# Side-chain replacements in a minibinder against a Flavobacterium DUF4625 protein

The surface covered by the binder was a face of β-strands and adjoining loops on a DUF4625 domain-containing protein from Flavobacterium. It mixed acidic and neutral polar side chains with exposed aromatic and aliphatic ones. The binder, a helical protein of 73 residues, lay across it mainly through its first helix.

Target sequence: MKKIVLFLAVAVFAGCSSSDDAAKVELYLTSDGAQRPFFAETTQDVNADGENAILVYADRTGEQLNFDVVVGATGDNVVEHVEFIPNVSEGTVYQINDVFYSNVSVNSDTRLKGVFSGNLSDGTVEKYIECTFDVKKNASN

Starting binder sequence: MTPKERARRRRAFRRLAFYFRRHYGLEGVSPEELRAMAEAAAERYSLEELRQLYPFPGEAIEALRELRAAVLQ

Modelled complex:
Amino acid sequence: MKKIVLFLAVAVFAGCSSSDDAAKVELYLTSDGAQRPFFAETTQDVNADGENAILVYADRTGEQLNFDVVVGATGDNVVEHVEFIPNVSEGTVYQINDVFYSNVSVNSDTRLKGVFSGNLSDGTVEKYIECTFDVKKNASN
Amino acid sequence: MTPKERARRRRAFRRLAFYFRRHYGLEGVSPEELRAMAEAAAERYSLEELRQLYPFPGEAIEALRELRAAVLQ
Repeated sequence: MKKIVLFLAVAVFAGCSSSDDAAKVELYLTSDGAQRPFFAETTQDVNADGENAILVYADRTGEQLNFDVVVGATGDNVVEHVEFIPNVSEGTVYQINDVFYSNVSVNSDTRLKGVFSGNLSDGTVEKYIECTFDVKKNASN
Repeated sequence: MTPKERARRRRAFRRLAFYFRRHYGLEGVSPEELRAMAEAAAERYSLEELRQLYPFPGEAIEALRELRAAVLQ
């Protein structure tokens, strides 16, 4: 009557082929010396300059980050319209107002990967940020 | 309204909707619904009006619900 208990130990072998597509598409923001992950989604739409772009919307509790990249654009200085809301309950938006670095290394049908860094401003206060992103493109809408 | 201003309003709405949908429980909004809501929002709200919703989650949620209802007819 004790034969049943032995089978639970065998389930561990199911992971022999570990080539996963459960890849977490990730975005990390550093501000005020603290690096933290954001949840991100993308959509394709016309940006503020009338260009067909991948719009990235990212958040974590209490803060938001969004930016866009023209479809297919890669290389330096192609991340546009970076906006950071460090306190959603206040709603103040920090935007590019000066020299800002970016580079996009992947801009395919399914993936957007790159970095950006620089000062953002609300008109009075500046905040230095750094961001790395490697995000999955959502379905076009 | 210019196409550029309309795009700015759609984007401002999407950022607001992205946050409040995730954190304040307006689940099950499809990508198609969200796009239709953004189009409706661009006609109804200025950029400043959208920004002014951030401090008031109850009002932001109600605005999202009203826009969703409008696009469902």

All structures and binding outcomes described here came from computational prediction, not from measurement. Each mutant was made from the best design available at that point, called the reference, and compared with it. Replacements always refer to the binder.

## p.Arg11Tyr, p.Arg21Thr and p.Arg35Thr

With p.Arg11Tyr, p.Arg21Thr and p.Arg35Thr together, predicted binding was much weaker. In the starting design, Arg11 had formed a salt bridge with target Asp68 and a hydrogen bond to the His81 backbone. Arg21 had paired with target Glu41, and Arg35 had bonded to the Asn141 backbone. The mutant could not be placed reliably on the target, so its contacts were unknown. Removing positive charge opposite an acidic surface was a plausible cause, but no single replacement could be blamed.

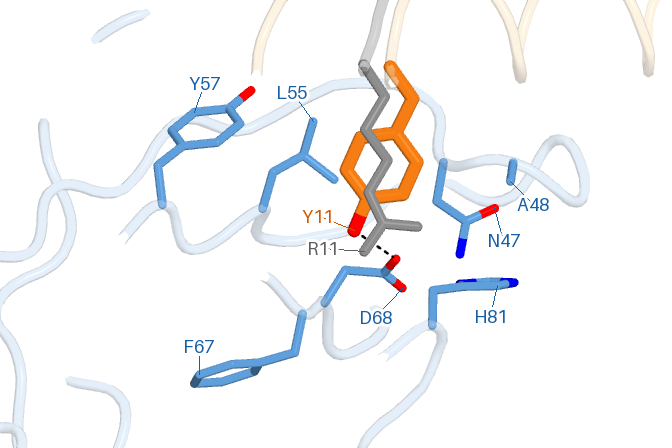
Position 11 in p.Arg11Tyr, with the old side chain in gray, the new one in orange and target residues, including Asp68 and His81, in blue. Here and below, any dashes link polar atoms that lie close in one sampled model; a bond that most other predictions lack is treated as absent in the text.

## p.Arg11Trp

On its own, p.Arg11Trp reduced predicted binding. The indole lay against target Leu55, Tyr57, Asn66 and Phe67 and donated a hydrogen bond to Glu83, but the links to Asp68 and His81 disappeared. Broad ring contact apparently did not compensate for the lost charge pair, and the starting design remained the reference.

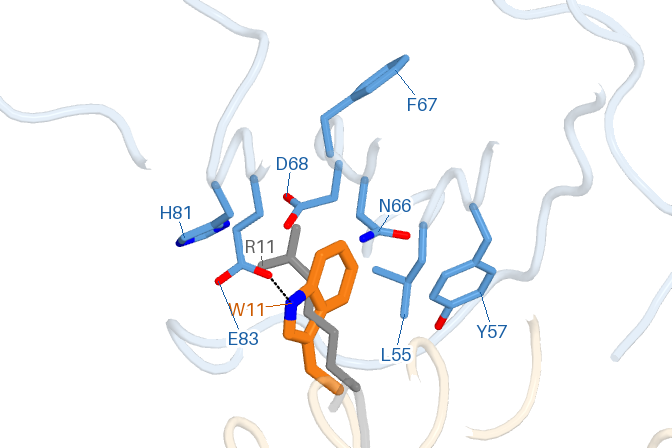
The p.Arg11Trp replacement among target Leu55, Tyr57, Asn66, Asp68 and Glu83.

## p.Arg8Leu

The p.Arg8Leu mutant was predicted to bind more tightly and became the reference. Both side chains rested on Ala48, in a target loop. An alanine methyl group offers nothing to a charge, so leucine was probably the more suitable partner. Elsewhere, binder Lys4 lost its salt bridge to target Asp49, while binder Tyr54 gained contact with target Gln64.

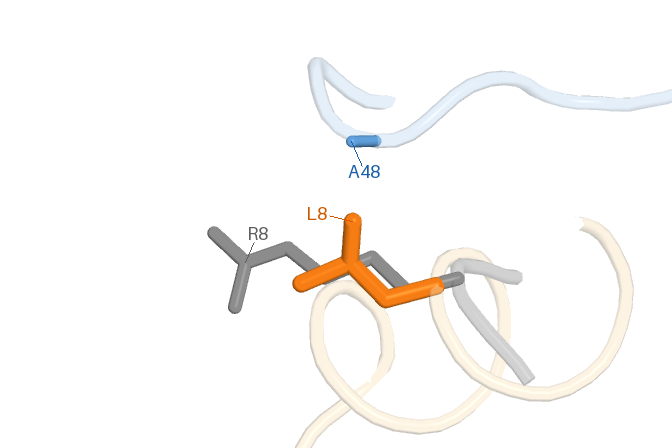
The p.Arg8Leu replacement beside target Ala48.

## p.Pro31Arg

Predicted binding improved with p.Pro31Arg, which was carried forward. Proline, in the second helix, had only grazed target Asn141. Arginine lay along Asn138 and Asn141, bonding to the former with its side chain and to the latter with its backbone. Its reach and hydrogen-bond donors may have helped it engage the target's C-terminal segment in this background.

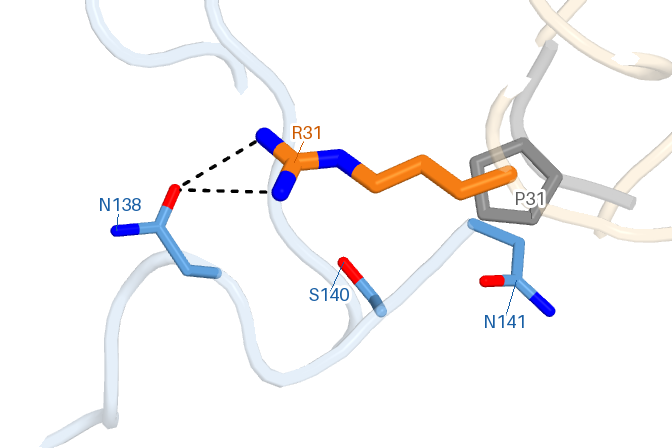
The p.Pro31Arg replacement near target Asn138, Ser140 and Asn141.

## p.Arg11Gln

Introducing p.Arg11Gln made predicted binding far weaker. In the current reference, Arg11 lay against target Tyr57 and paired with Glu83 rather than Asp68. Glutamine did neither, touching target Asn47 instead. Like tryptophan, it could not form a salt bridge, which suggested that this position needed a charge able to reach the nearby carboxylates.

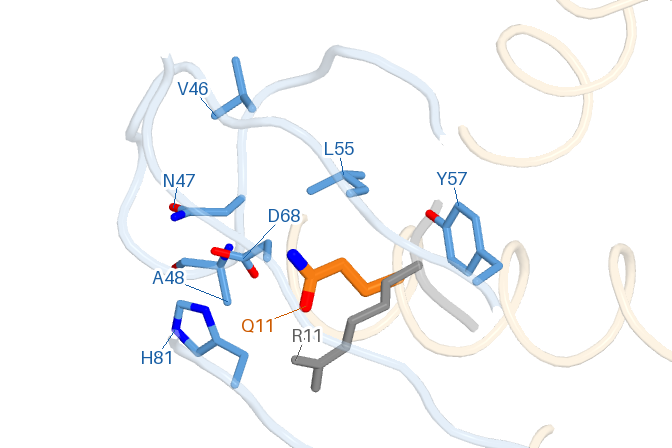
The p.Arg11Gln replacement with target Asn47, Tyr57, Asp68 and His81.

## p.Arg15Asn

A large reduction in predicted binding followed p.Arg15Asn. Arg15 had contacted target Tyr57 and Ile85 and formed a salt bridge with Glu83. Asparagine kept the Tyr57 contact and the backbone hydrogen bond to Gln64, and added a bond to Asn66, while binder Arg51 took up Glu83. These exchanges did not clearly explain the loss, although a short amide may have been awkward to bury here.

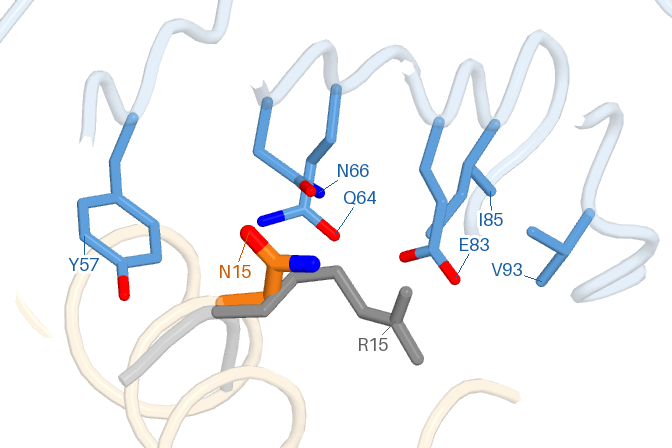
The p.Arg15Asn replacement with target Tyr57, Gln64, Asn66, Glu83 and Ile85.

## p.Arg14Ile, p.Ile61Leu and p.Ala63Ile

The mutant combining p.Arg14Ile, p.Ile61Leu and p.Ala63Ile showed stronger predicted binding, and all three replacements entered the reference. Arg14 had touched target Thr43 and Tyr57 and paired with Asp45. Isoleucine retained only Tyr57, a reasonable partner for a nonpolar side chain, while binder Phe18 gained contact with Thr43. Positions 61 and 63, in the fourth helix, had no consistent contact with the target before or after, but could have influenced the binder's fold. The gain could not be divided among the three.

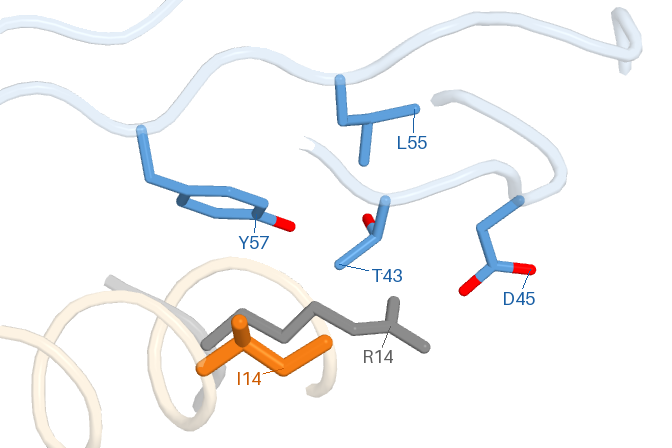
The p.Arg14Ile replacement beside target Thr43, Asp45, Leu55 and Tyr57.

## p.Arg15Gly

Predicted binding was stronger with p.Arg15Gly, and this replacement was also retained. Glycine gave up the arginine's interactions with target Tyr57, Asn66 and Glu83, preserving only the backbone hydrogen bond to Gln64. Binder Arg11 now also lay against target Leu55 and Asn66, and binder Arg51 reached target Val93.

Although glycine usually destabilizes a helix, the absence of a side chain may have let its neighbours settle against the strands without burying a polar group, as asparagine would have. That comparison was tentative because the two mutants came from different references.

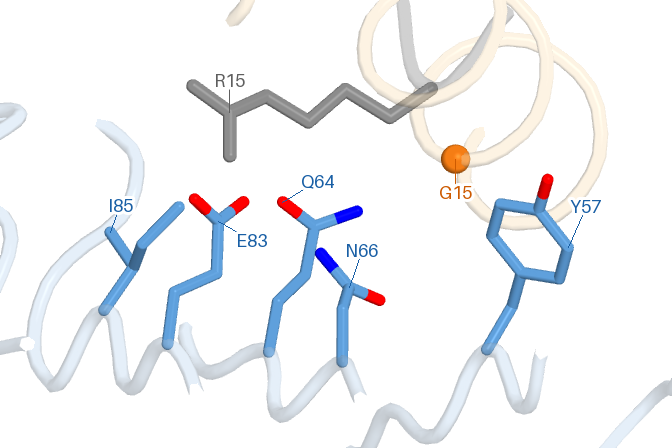
The p.Arg15Gly replacement facing target Tyr57, Gln64, Asn66 and Glu83.

## p.Ala7Leu

With p.Ala7Leu, the binder was predicted to bind much more weakly. Alanine had sat at the edge of target Val46, Asn47 and Ala48. Leucine made firmer contact with Val46, but binder Arg10 lost its hydrogen bond to that residue's backbone, and Arg11 lost its Asn66 contact and Glu83 salt bridge. The extra bulk probably disturbed the seating of the helix.

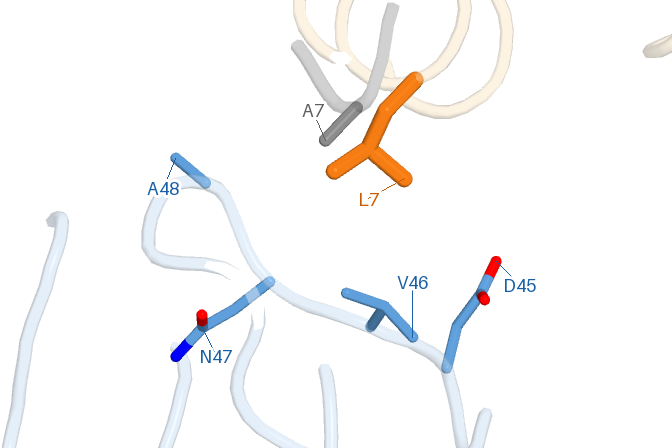
The p.Ala7Leu replacement next to target Asp45, Val46, Asn47 and Ala48.

## p.Phe18Lys

The p.Phe18Lys replacement greatly reduced predicted binding. The phenyl ring had covered target Glu41, Thr43 and Tyr57. Lysine paired with Glu41 and still touched Tyr57, but left Thr43, and binder Arg10 lost its bonds to target Asp45 and Val46. Even on an acidic face, a flexible charged chain seemed a poor substitute for a flat, nonpolar ring.

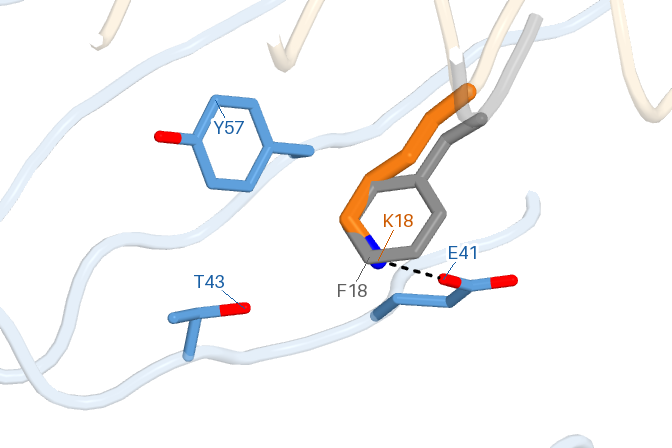
The p.Phe18Lys replacement over target Glu41, Thr43 and Tyr57.

## p.Arg31Pro

Reverting position 31 through p.Arg31Pro left predicted binding essentially unchanged, and the reference kept its arginine. By this stage Arg31 formed a salt bridge with target Glu41 and hydrogen bonds to Asn138 and the Thr42 backbone, whereas proline merely brushed Ala139. The contacts did not explain why their loss mattered so little. The earlier benefit of arginine may have faded as the main interface changed.

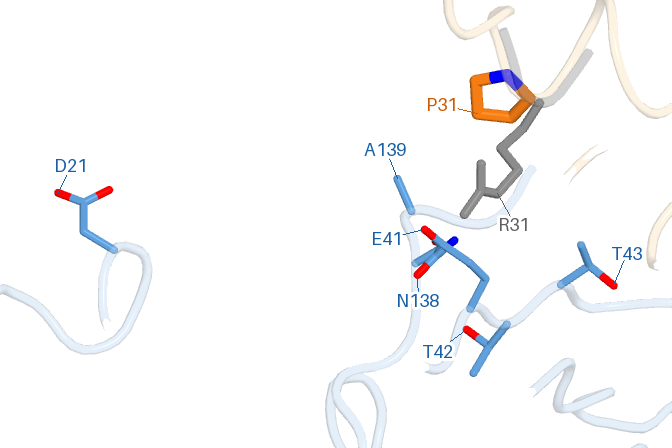
The p.Arg31Pro replacement near target Glu41, Thr42, Asn138 and Ala139.

## p.Tyr54His

Predicted binding was weaker for p.Tyr54His. From a binder loop, tyrosine had hydrogen-bonded to target Gln64 and rested on both Gln64 and Val88. Histidine preserved the bond and the Val88 contact but no longer lay against Gln64, and binder Arg11 lost target Leu55. The smaller, more polar ring presumably covered this patch less well.

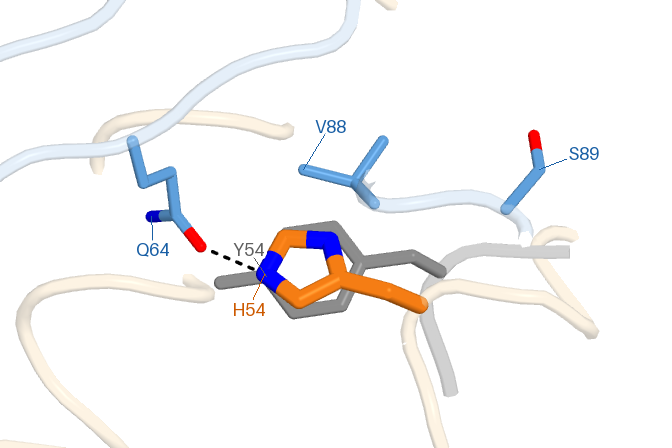
The p.Tyr54His replacement with target Gln64, Val88 and Ser89.

## p.Leu16Gln, p.Arg31Leu and p.Arg35Glu

Together, p.Leu16Gln, p.Arg31Leu and p.Arg35Glu sharply reduced predicted binding. Position 16 remained marginal to target Gln64. Leu31 touched target Asn138 without the arginine's polar bonds, and Glu35 placed a negative charge near target Asp45, which Arg35 had only skimmed. Since proline had been tolerated at position 31, charge repulsion or a fold loosened by Gln16 seemed likelier causes, but neither was tested alone.

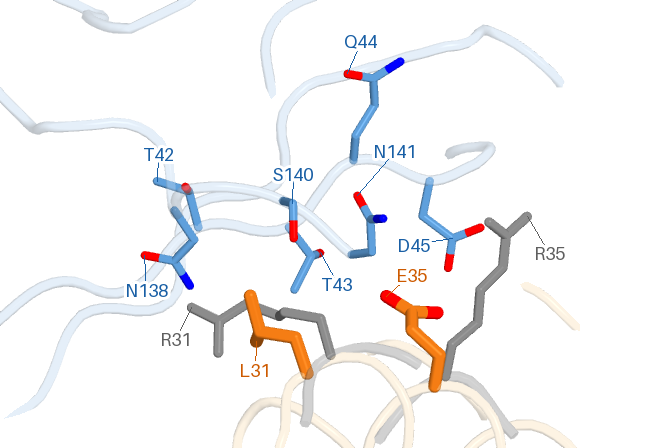
The p.Arg31Leu and p.Arg35Glu replacements near target Thr42, Asp45 and Asn138.

## p.Arg11Lys, p.Ile14Lys and p.Tyr54Lys

The mutant carrying p.Arg11Lys, p.Ile14Lys and p.Tyr54Lys was predicted to bind far more weakly. Lys11 kept target Tyr57 and the Glu83 salt bridge but lost Leu55, Asn66 and His81. Lys14 stayed on Tyr57 and paired with Asp45, while Lys54 abandoned target Gln64 and Val88 for the Glu90 backbone. Binder Arg51 also lost target Glu83 and Val93. Added positive charge apparently could not make up for lost surface fit, though the individual effects were not separable.

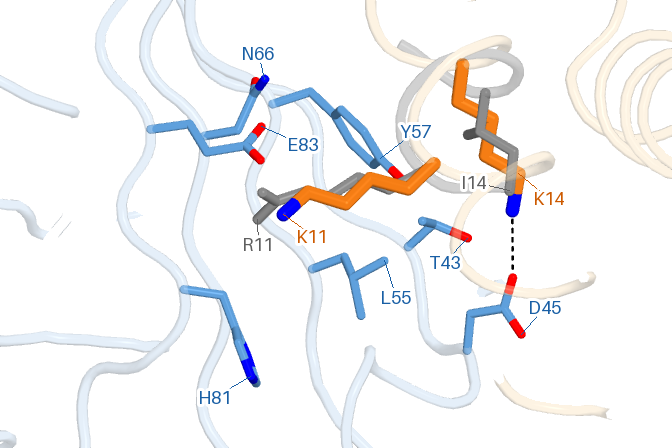
The p.Arg11Lys and p.Ile14Lys replacements with target Asp45, Leu55, Tyr57 and Glu83.

## p.Tyr19Glu

Predicted binding fell steeply with p.Tyr19Glu. Tyrosine had lain against target Asp59 and Gln64 and hydrogen-bonded to the Gly62 backbone. Glutamate touched Val88 instead and brought its carboxylate close to Asp59, while binder Arg22 lost close contact with target Phe39 and Asp59. Repulsion and the loss of the phenolic ring probably both contributed.

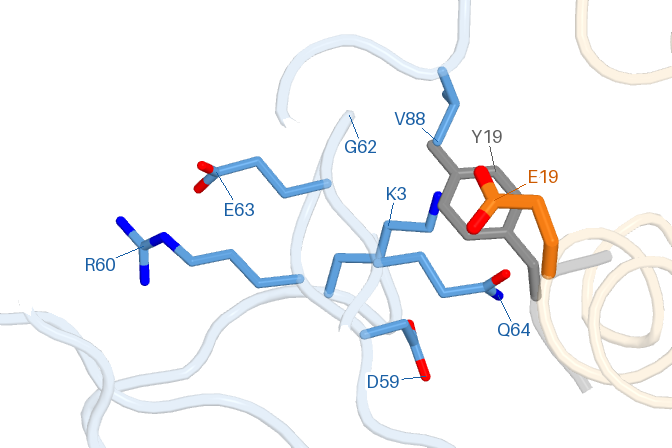
The p.Tyr19Glu replacement beside target Asp59, Gly62, Gln64 and Val88.

## p.Pro55Val

No appreciable change in predicted binding accompanied p.Pro55Val. Both residues touched target Ser89 from a binder loop, suggesting that either small nonpolar side chain sufficed. The reference retained proline.

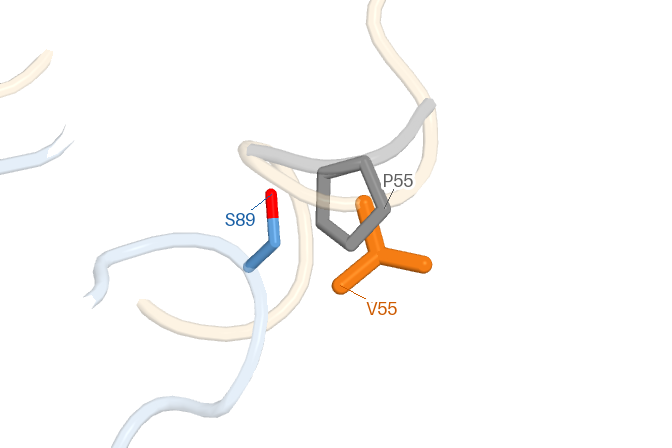
The p.Pro55Val replacement next to target Ser89.

## The final design and the preferences of the target

The best design was the reference established by p.Arg15Gly, which also carried p.Arg8Leu, p.Arg14Ile, p.Pro31Arg, p.Ile61Leu and p.Ala63Ile. Its interface was modelled with confidence, and its predicted binding was much stronger than that of the starting design.

Final binder sequence: MTPKERALRRRAFIGLAFYFRRHYGLEGVSREELRAMAEAAAERYSLEELRQLYPFPGEALEILRELRAAVLQ

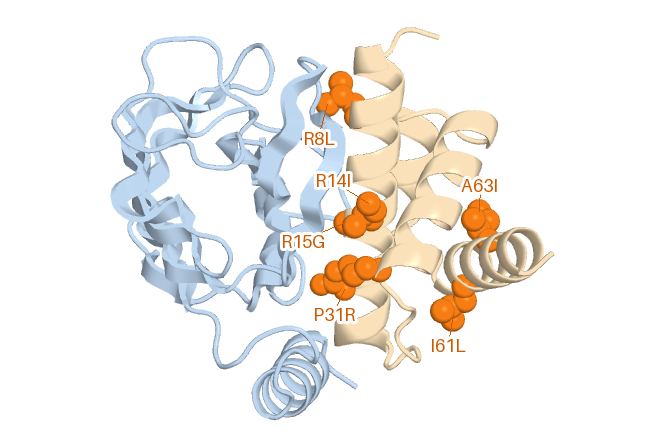
The final complex, with the target in pale blue, the binder in pale orange and side chains that differ from the start as orange spheres.

The predictions favored an interface carried by binder Arg11, Phe18 and Tyr19, supported by Tyr54. Position 11 was best served by arginine, which reached target Glu83 while lying across Leu55, Tyr57 and Asn66. The other three suited aromatic rings, with Phe18 over target Thr43 and Tyr57, Tyr19 against Asp59 and Gln64, and Tyr54 against Gln64 and Val88. Around them, the models preferred alanine at position 7, leucine at 8 and glycine at 15. Isoleucine at 14 had support only as part of a combination.

Binder Arg10, Arg21, Arg22 and Arg51 supplied further salt bridges to the acidic face, although none was tested alone, and positions 31 and 55 tolerated some variation. The predictions argued against bulk at position 7, asparagine at 15, loss of the charge at 11, exchanging the aromatic rings for charged or smaller polar groups, and placing acidic side chains near target Asp59 or, less certainly, Asp45.